The target is phosphatidylethanolamine-binding protein from bacteria.

Target sequence: MKLTSSSFVDHGLIPMKYTCDGENISPPLVWDEVPPETVSLCLIMDDPDAPGKTFVHWVVFDIPPTINQLSEKIINSQHIPGGGIQGKNDFDILGYGGPCPPTGIHHYFFHLYALDKQLNFPPGVTKNDIMVAMKNHVLAKAQLMGKYQRQR

Starting minibinder sequence: LTFDDYRRLARLYERFKGRLSGEERAHFGQFKAAAEDFLEEGKSDAEFEAMQESSEDARELARAMRRLLRKLEELDA

Predicted complex (target, then binder):
Amino acid sequence: MKLTSSSFVDHGLIPMKYTCDGENISPPLVWDEVPPETVSLCLIMDDPDAPGKTFVHWVVFDIPPTINQLSEKIINSQHIPGGGIQGKNDFDILGYGGPCPPTGIHHYFFHLYALDKQLNFPPGVTKNDIMVAMKNHVLAKAQLMGKYQRQR
Amino acid sequence: LTFDDYRRLARLYERFKGRLSGEERAHFGQFKAAAEDFLEEGKSDAEFEAMQESSEDARELARAMRRLLRKLEELDA
Repeated sequence: MKLTSSSFVDHGLIPMKYTCDGENISPPLVWDEVPPETVSLCLIMDDPDAPGKTFVHWVVFDIPPTINQLSEKIINSQHIPGGGIQGKNDFDILGYGGPCPPTGIHHYFFHLYALDKQLNFPPGVTKNDIMVAMKNHVLAKAQLMGKYQRQR
Repeated sequence: LTFDDYRRLARLYERFKGRLSGEERAHFGQFKAAAEDFLEEGKSDAEFEAMQESSEDARELARAMRRLLRKLEELDA
């Protein structure tokens, strides 16, 4: 399974457009090589470099296996048009919140999981709830990493 | 900052967040996530303060929160 963006390469810089220094909108994502047995996908974006704990920027679950992308600027709604449900990030909002490191370079990881079941949580669940429910149900995973440093 | 400082900051943040920049809101979110995680784990004020000194990143976040608390207290005055 492979996860990419049309806006940045793996280990590359996340464009300012997707950060607190710009429009703060979600980046475009594309995936491929999804296992045929996949029932749903889950996407988690987080920052392990954040002070005190890993900071969760985006949670999306119950993505249909029939879709292979998310366009940029996913609206911070409960349901994504075309499929997927948004959880609560560590800004306490539904959907995406962009990179805003206090100082220095942070590493932002987009994790994609192919699951053998649907999770069927209501909107607003957290990464921790998702991780517990995914245990022993992951068929494949992919990762995309982008870097960002404040433009100051 | 102590947990009492965090609680005061959080109360003022909820009242005045519409007056804050996107950066200020994002940094408060990061500080809140760490503070609430430490509270849930039963950490002490000393452990919370030690985290704020654990890296340049953590020190800068703590400085930003001290500035934010002063700004919010002035708005509340």

All structures and binding effects described here are computed predictions, not experimental findings.

Following the binder substitutions Ala26 to Lys and His27 to Phe, the first mutant is predicted to bind far less tightly than the starting design. Ala26 originally rests against target Cys100, whose backbone forms a hydrogen bond with binder His27. Lysine may crowd this spot, and phenylalanine cannot make that bond, but the mutant has no reliable placement to confirm either idea. The starting design remains the incumbent, the best so far.

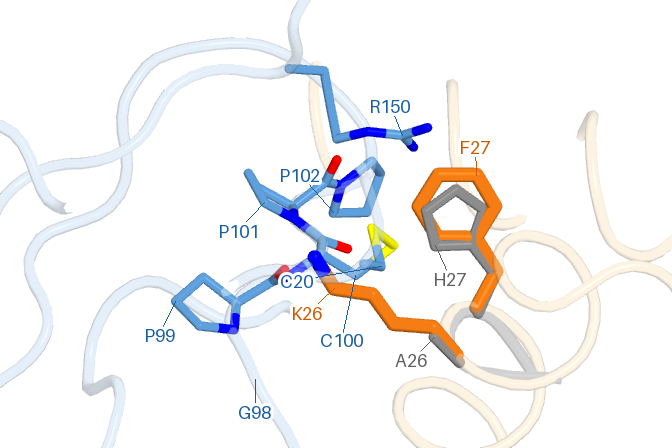
Ala26 to Lys and His27 to Phe are overlaid on the earlier pose near target Cys100, with old side chains gray, new ones orange and target residues blue. Each close-up shows one of several predicted models, with close polar atoms joined by dashes; a bond that most other predictions lack is treated as absent in the text.

Compared with the incumbent, the mutant carrying Gln30 to Tyr, Asp57 to Glu and Glu60 to Arg shows a large loss of predicted affinity. Binder Gln30 and Asp57 normally hydrogen-bond to the target, the first at Cys100 and the second at Thr103 and His106, while binder Glu60 lies against target Pro102 and Thr103. No convincing complex emerges, and the three effects cannot be separated.

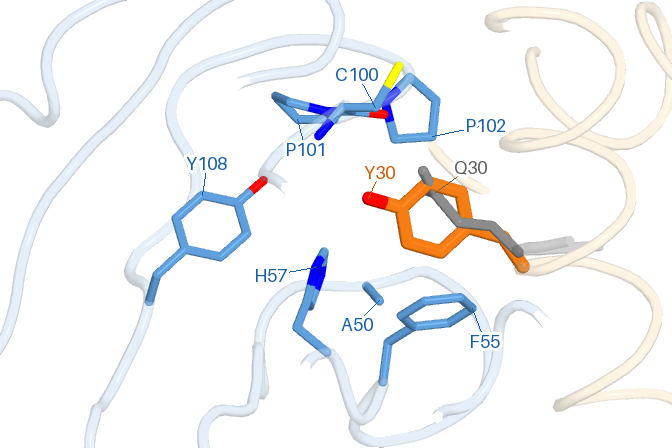
Gln30 to Tyr is shown near target Phe55, Cys100 and Pro102.

With Glu56 to Val, Asp57 to Glu and Glu60 to Asp, binding is expected to be severely compromised. Binder Glu56 only grazes target Thr103, whereas Asp57 bonds to that residue's backbone and to target His106. The extra methylene of glutamate might spoil this geometry, although the mutant's position is too uncertain to tell.

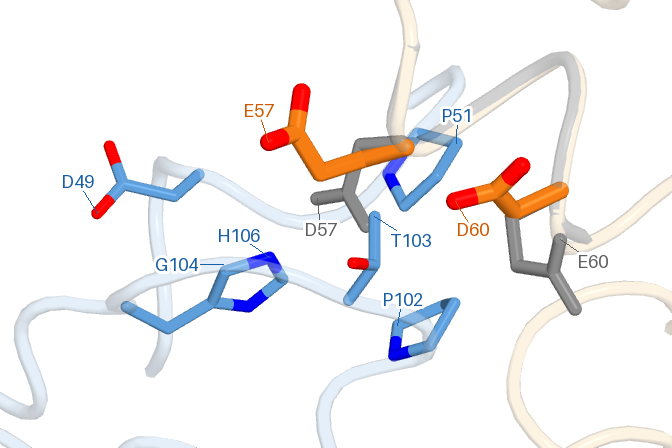
Asp57 to Glu and Glu60 to Asp are overlaid on the earlier pose beside target Pro102, Thr103 and His106.

After Gln30 to His and Asp37 to Asn, the binder is predicted to bind more tightly. His30 retains the contact with target Phe55, though neither it nor binder His27 now bonds to the target's Cys100 backbone. Asn37 stays against target Lys53 and adds a hydrogen bond to the backbone of target Gly52, where binder Ala34 also settles. A better fit on this loop may outweigh the lost bonds. Both substitutions carry forward.

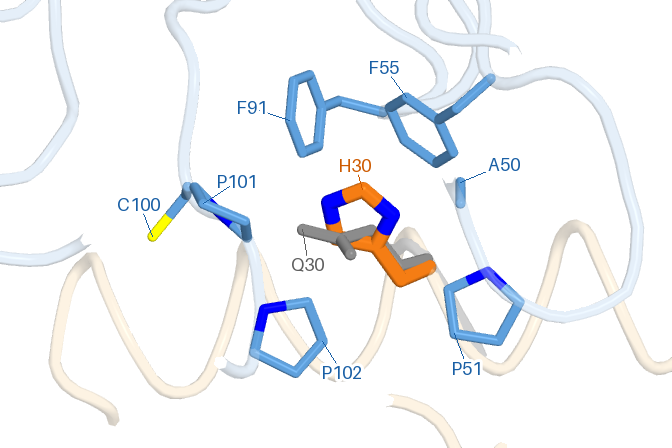
Gln30 to His appears among target Phe55, Phe91 and Cys100.

Relative to this new incumbent, the Gly29 to Tyr mutant shows a gain in computed affinity. Glycine scarcely reaches the target, but the tyrosine ring lies against target Phe55, Phe91 and Asp92, and binder His30 now meets Phe91 too. Covering these aromatic side chains plausibly buries more nonpolar surface. Tyr29 is kept.

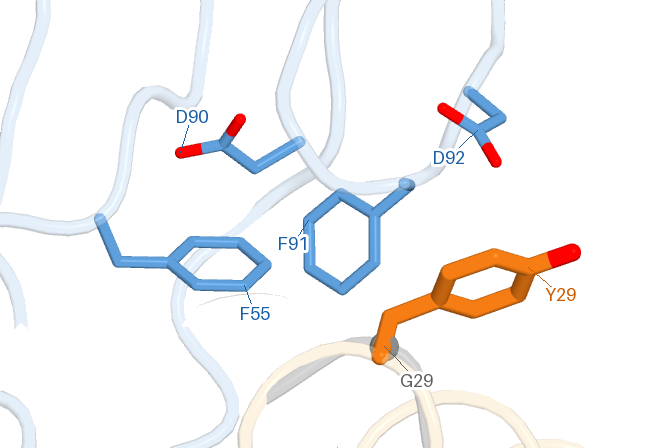
Gly29 to Tyr is shown with target Phe55, Asp90, Phe91 and Asp92.

Making His27 to Gln, Tyr29 to Phe and Ala58 to Ser leaves predicted binding about the same. Gln27 bonds to the backbone of target Cys100 and touches target Pro102, Phe29 preserves the tyrosine's contacts, and Ser58 largely loses alanine's contact with target Pro51. Small gains and losses may cancel, and the incumbent stays.

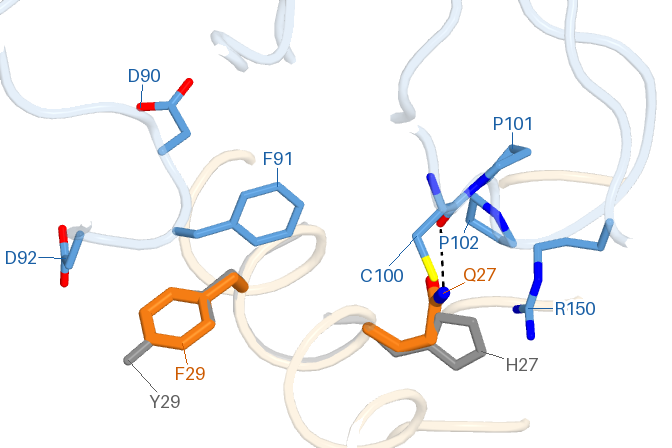
Tyr29 to Phe and His27 to Gln appear with target Phe91, Asp92, Cys100 and Pro102.

Following Ala58 to Tyr, the binder is expected to hold the target much less tightly. Alanine sits on target Pro51, and tyrosine extends to the adjacent Gly52, even bonding to its backbone. However, binder Ala34 and Phe38 lose that glycine, and the salt bridge from binder Lys32 to target Asp92 breaks. The ring seems to win its contacts by displacing others.

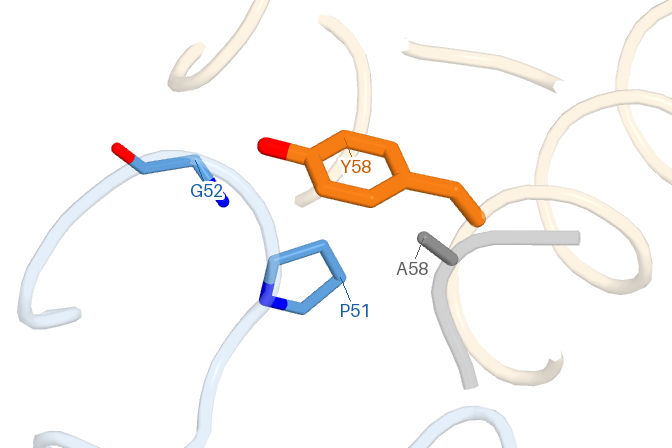
Ala58 to Tyr is shown beside target Pro51 and Gly52.

Against the incumbent, the mutant with His30 to Lys, Ala33 to Asp and Glu56 to Asn shows a steep loss of modelled affinity. Binder His30 and Ala33 both cover target Phe55 beforehand, while binder Glu56 is peripheral. Burying charges against an aromatic ring is probably costly, but there is no dependable bound structure to check.

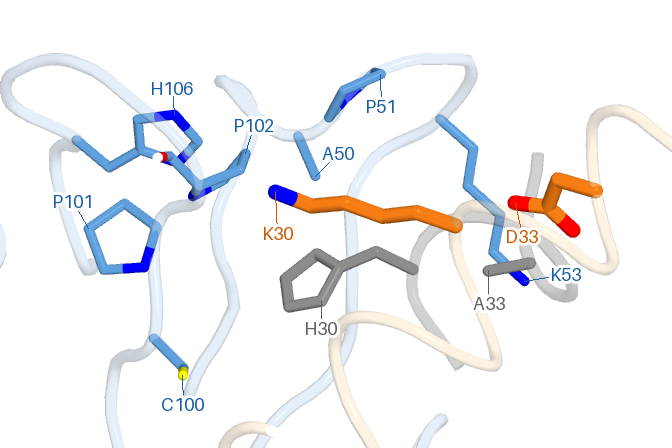
His30 to Lys and Ala33 to Asp appear near target Pro51, Lys53 and Pro102.

If His27 to Tyr and His30 to Trp are made, binding is predicted to suffer. Tyr27 replaces a glancing contact with hydrogen bonds to target Arg150 and Arg152, and Trp30 spreads beyond the target's two phenylalanines onto its Pro51 and Pro102 loops. Meanwhile, binder Glu23 loses its packing against target Arg150, as does binder Leu61 against target Pro102. With so much gained, the contacts do not readily explain the decline.

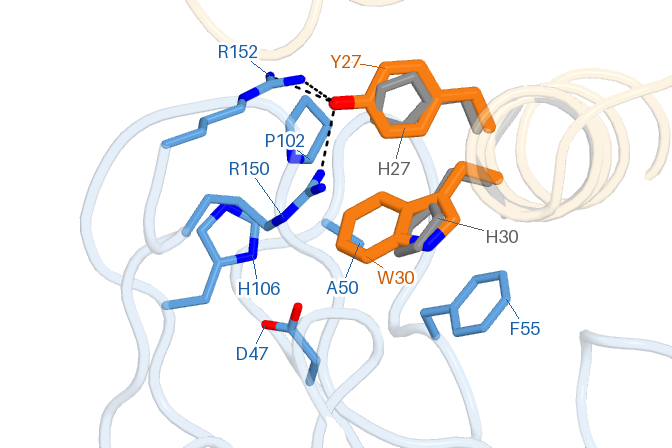
His30 to Trp and His27 to Tyr are shown with target Phe55, Pro102, Arg150 and Arg152.

After Arg19 to Asp, the binder is predicted to bind about as tightly as the incumbent. This position in its first helix makes no lasting target contact with either side chain, which probably explains why reversing the charge matters so little. Arg19 stays.

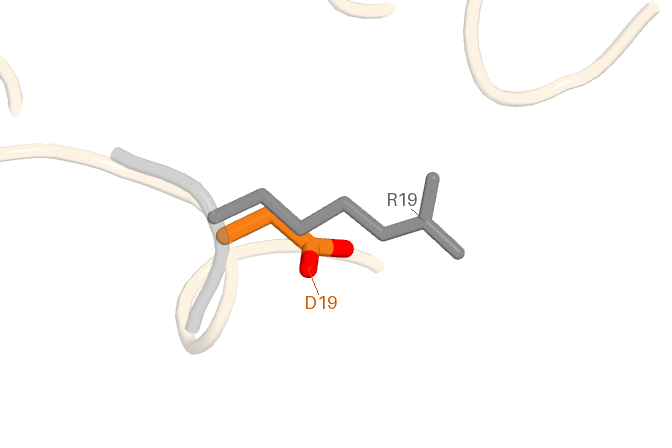
Arg19 to Asp is shown with no target residue close enough to draw.

Compared with the incumbent, the Tyr29 to Phe mutant shows essentially no change in computed affinity. Both rings contact target Phe55, Phe91 and Asp92, suggesting that the ring does the work and the hydroxyl adds little. The incumbent keeps its tyrosine.

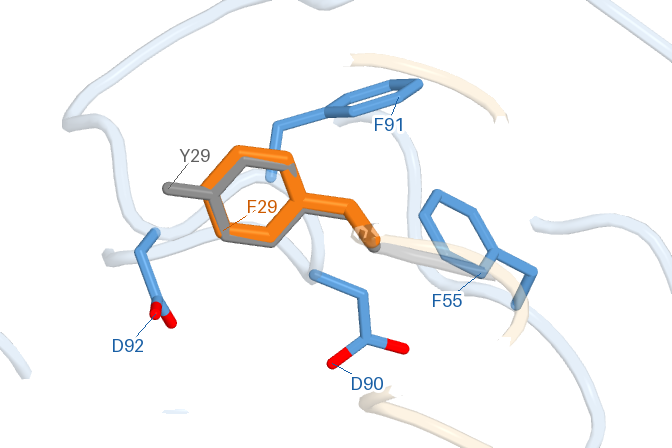
Tyr29 to Phe appears beside target Phe55, Phe91 and Asp92.

With Ala34 to Leu, binding is expected to be badly compromised. Alanine fits against target Gly52, yet the larger leucine only brushes that loop. Binder Phe38 also loses the glycine, and binder Lys32 loses its salt bridge, although binder His27 gains a bond to target Arg150. Glycine allows a helix to approach closely, and leucine probably props the two surfaces apart.

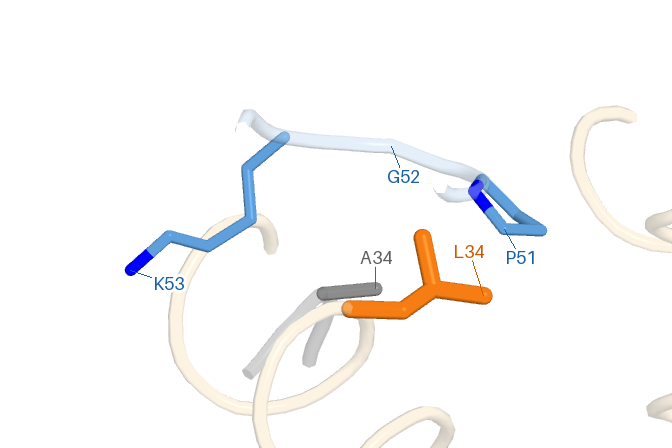
Ala34 to Leu is shown by target Pro51, Gly52 and Lys53.

Following Asp57 to Leu and Glu60 to Ile, the binder is predicted to bind far more weakly. Ile60 touches target Thr103 as the glutamate does, but Leu57 cannot reproduce aspartate's hydrogen bonds to the target's Thr103 backbone and His106. Binder Ala58 also slips off target Pro51. Nonpolar contact is apparently a poor exchange for those polar bonds.

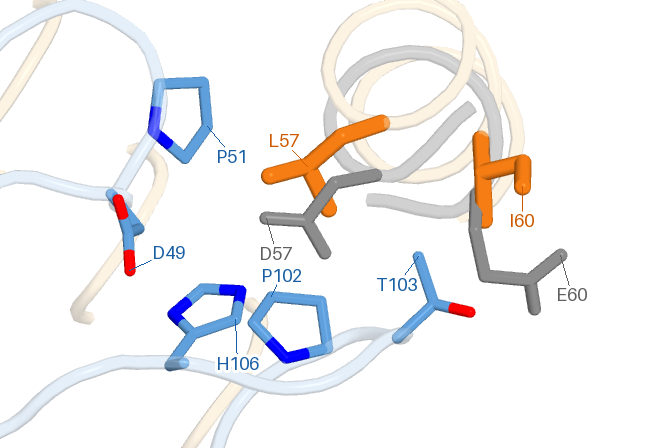
Asp57 to Leu and Glu60 to Ile appear near target Pro102, Thr103 and His106.

Relative to the incumbent, the mutant carrying Arg25 to Gln, His27 to Asn and Asp57 to Thr shows a gain in predicted affinity. Thr57 keeps the hydrogen bonds to target Thr103 and His106 and nestles against target Pro51 and Pro102. Binder positions 25 and 27 make little or no contact before or after, while His30 gains target Pro102 and Ala33 gains target Asp90. Threonine may supply the bonds without the cost of burying a charge, though its contribution is not isolated. All three substitutions enter the incumbent.

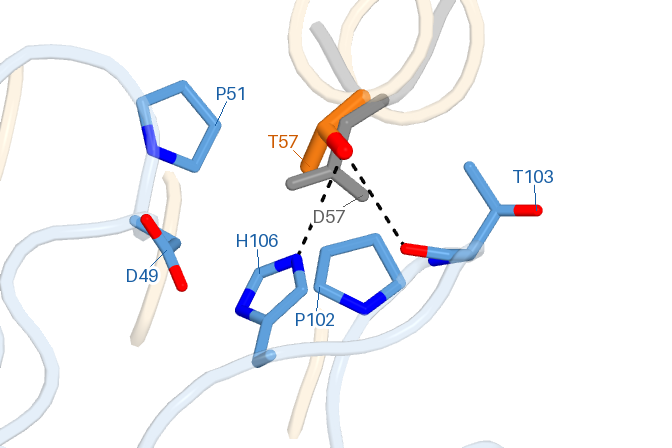
Asp57 to Thr is shown among target Pro51, Pro102, Thr103 and His106.

If Ala34 to Met and Thr57 to Ala are introduced, modelled binding is greatly weakened. Ala57 forfeits the threonine's hydrogen bonds and most of its packing. Met34 reaches target Pro51 and Gly52, but binder Phe38 loses the glycine, just as it does with leucine at 34. Either substitution could be responsible.

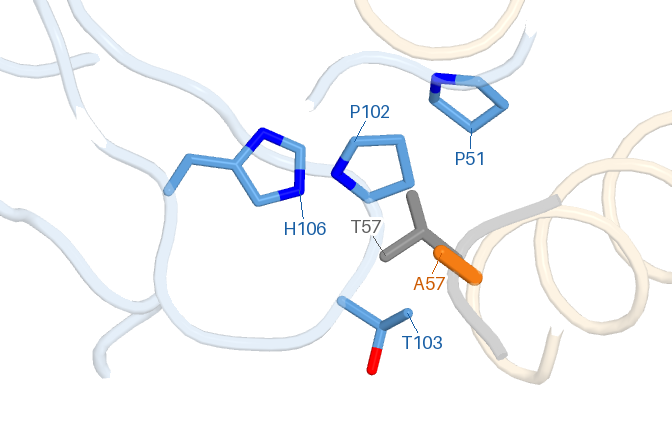
Thr57 to Ala appears with target Pro51, Thr103 and His106.

After Tyr29 to His and Ala58 to Asp, the binder is expected to bind much less tightly. Each new side chain keeps its predecessor's partners, but binder Asn37 loses its bond to the target's Gly52 backbone. A carboxylate against nonpolar target Pro51 is probably unfavorable, and the smaller, more polar histidine may cover the target's phenylalanines less well.

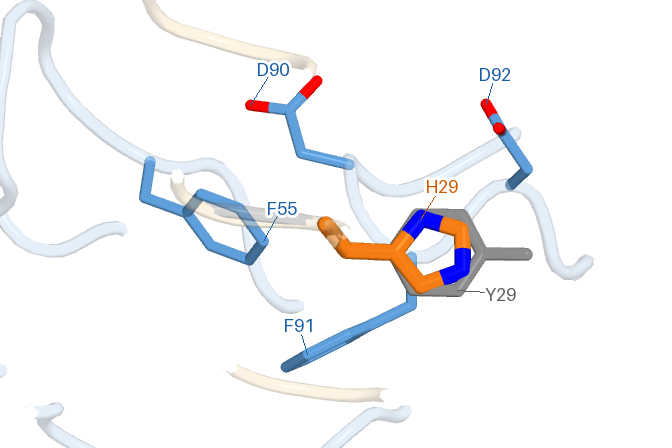
Tyr29 to His is shown beside target Phe55, Phe91 and Asp92.

Against the incumbent, the mutant with His30 to Arg and Lys32 to Met shows a large drop in computed affinity. Arg30 bonds to the backbone of target Cys100 and reaches target Ala50 and Pro51, but gives up target Phe91. Met32 cannot form lysine's salt bridge to target Asp92. Losing that ion pair and placing a charge among nonpolar rings may both contribute.

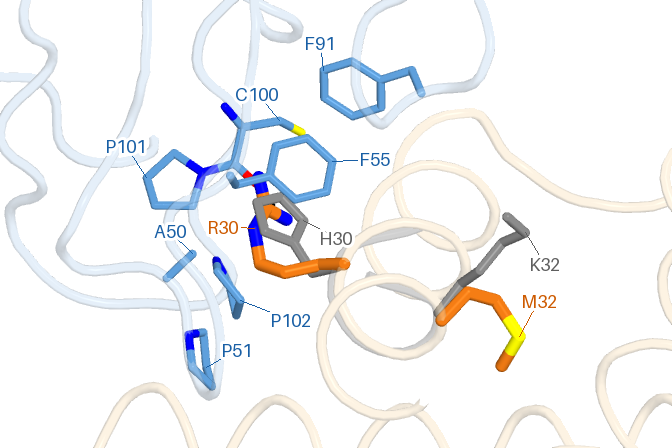
His30 to Arg and Lys32 to Met appear with target Phe55, Phe91 and Cys100.

The best design overall therefore carries Arg25 to Gln, His27 to Asn, Gly29 to Tyr, Gln30 to His, Asp37 to Asn and Asp57 to Thr. It is predicted to bind far better than the starting design, with a confidently modelled interface.

Final sequence: LTFDDYRRLARLYERFKGRLSGEEQANFYHFKAAAENFLEEGKSDAEFEAMQESSETARELARAMRRLLRKLEELDA

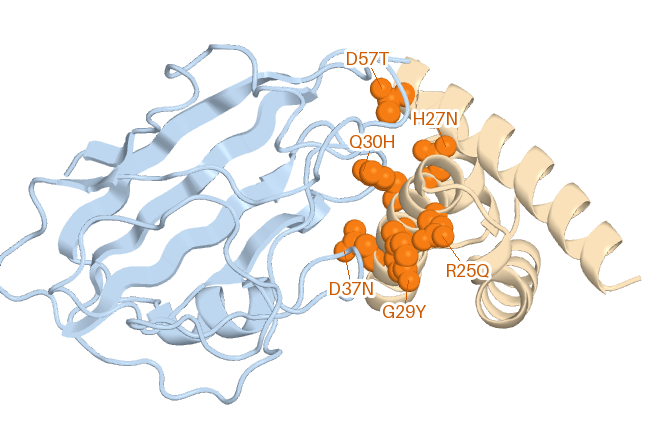
The whole final complex shows the target in pale blue and the binder in pale orange, with side chains that differ from the start as orange spheres.

The predictions favor a binder whose second and fourth helices lie close against this target's loops. Target Phe55 and Phe91 suit tyrosine or phenylalanine at binder position 29, with histidine alongside at 30. Position 57 favors a short polar side chain, threonine in the best design, that bonds to target Thr103 and His106, while asparagine at 37 can engage the target's Gly52 backbone. Binder Phe38, Met51 and Leu61 provide nonpolar cover for the loops, and binder Glu23 and Lys32 form salt bridges, the former with target Arg150 and Arg152 and the latter with target Asp92.

The clearest thing to avoid is bulk at binder positions 34 and 58, where alanine fits. Less certainly, because the evidence comes from combined substitutions, the predictions also disfavor charges at 26, 30, 33 or 58, larger rings at 30, loss of the Lys32 salt bridge, and a longer or nonpolar side chain at 57. Added contacts appear most useful where they fill open space without pushing neighboring residues off the target.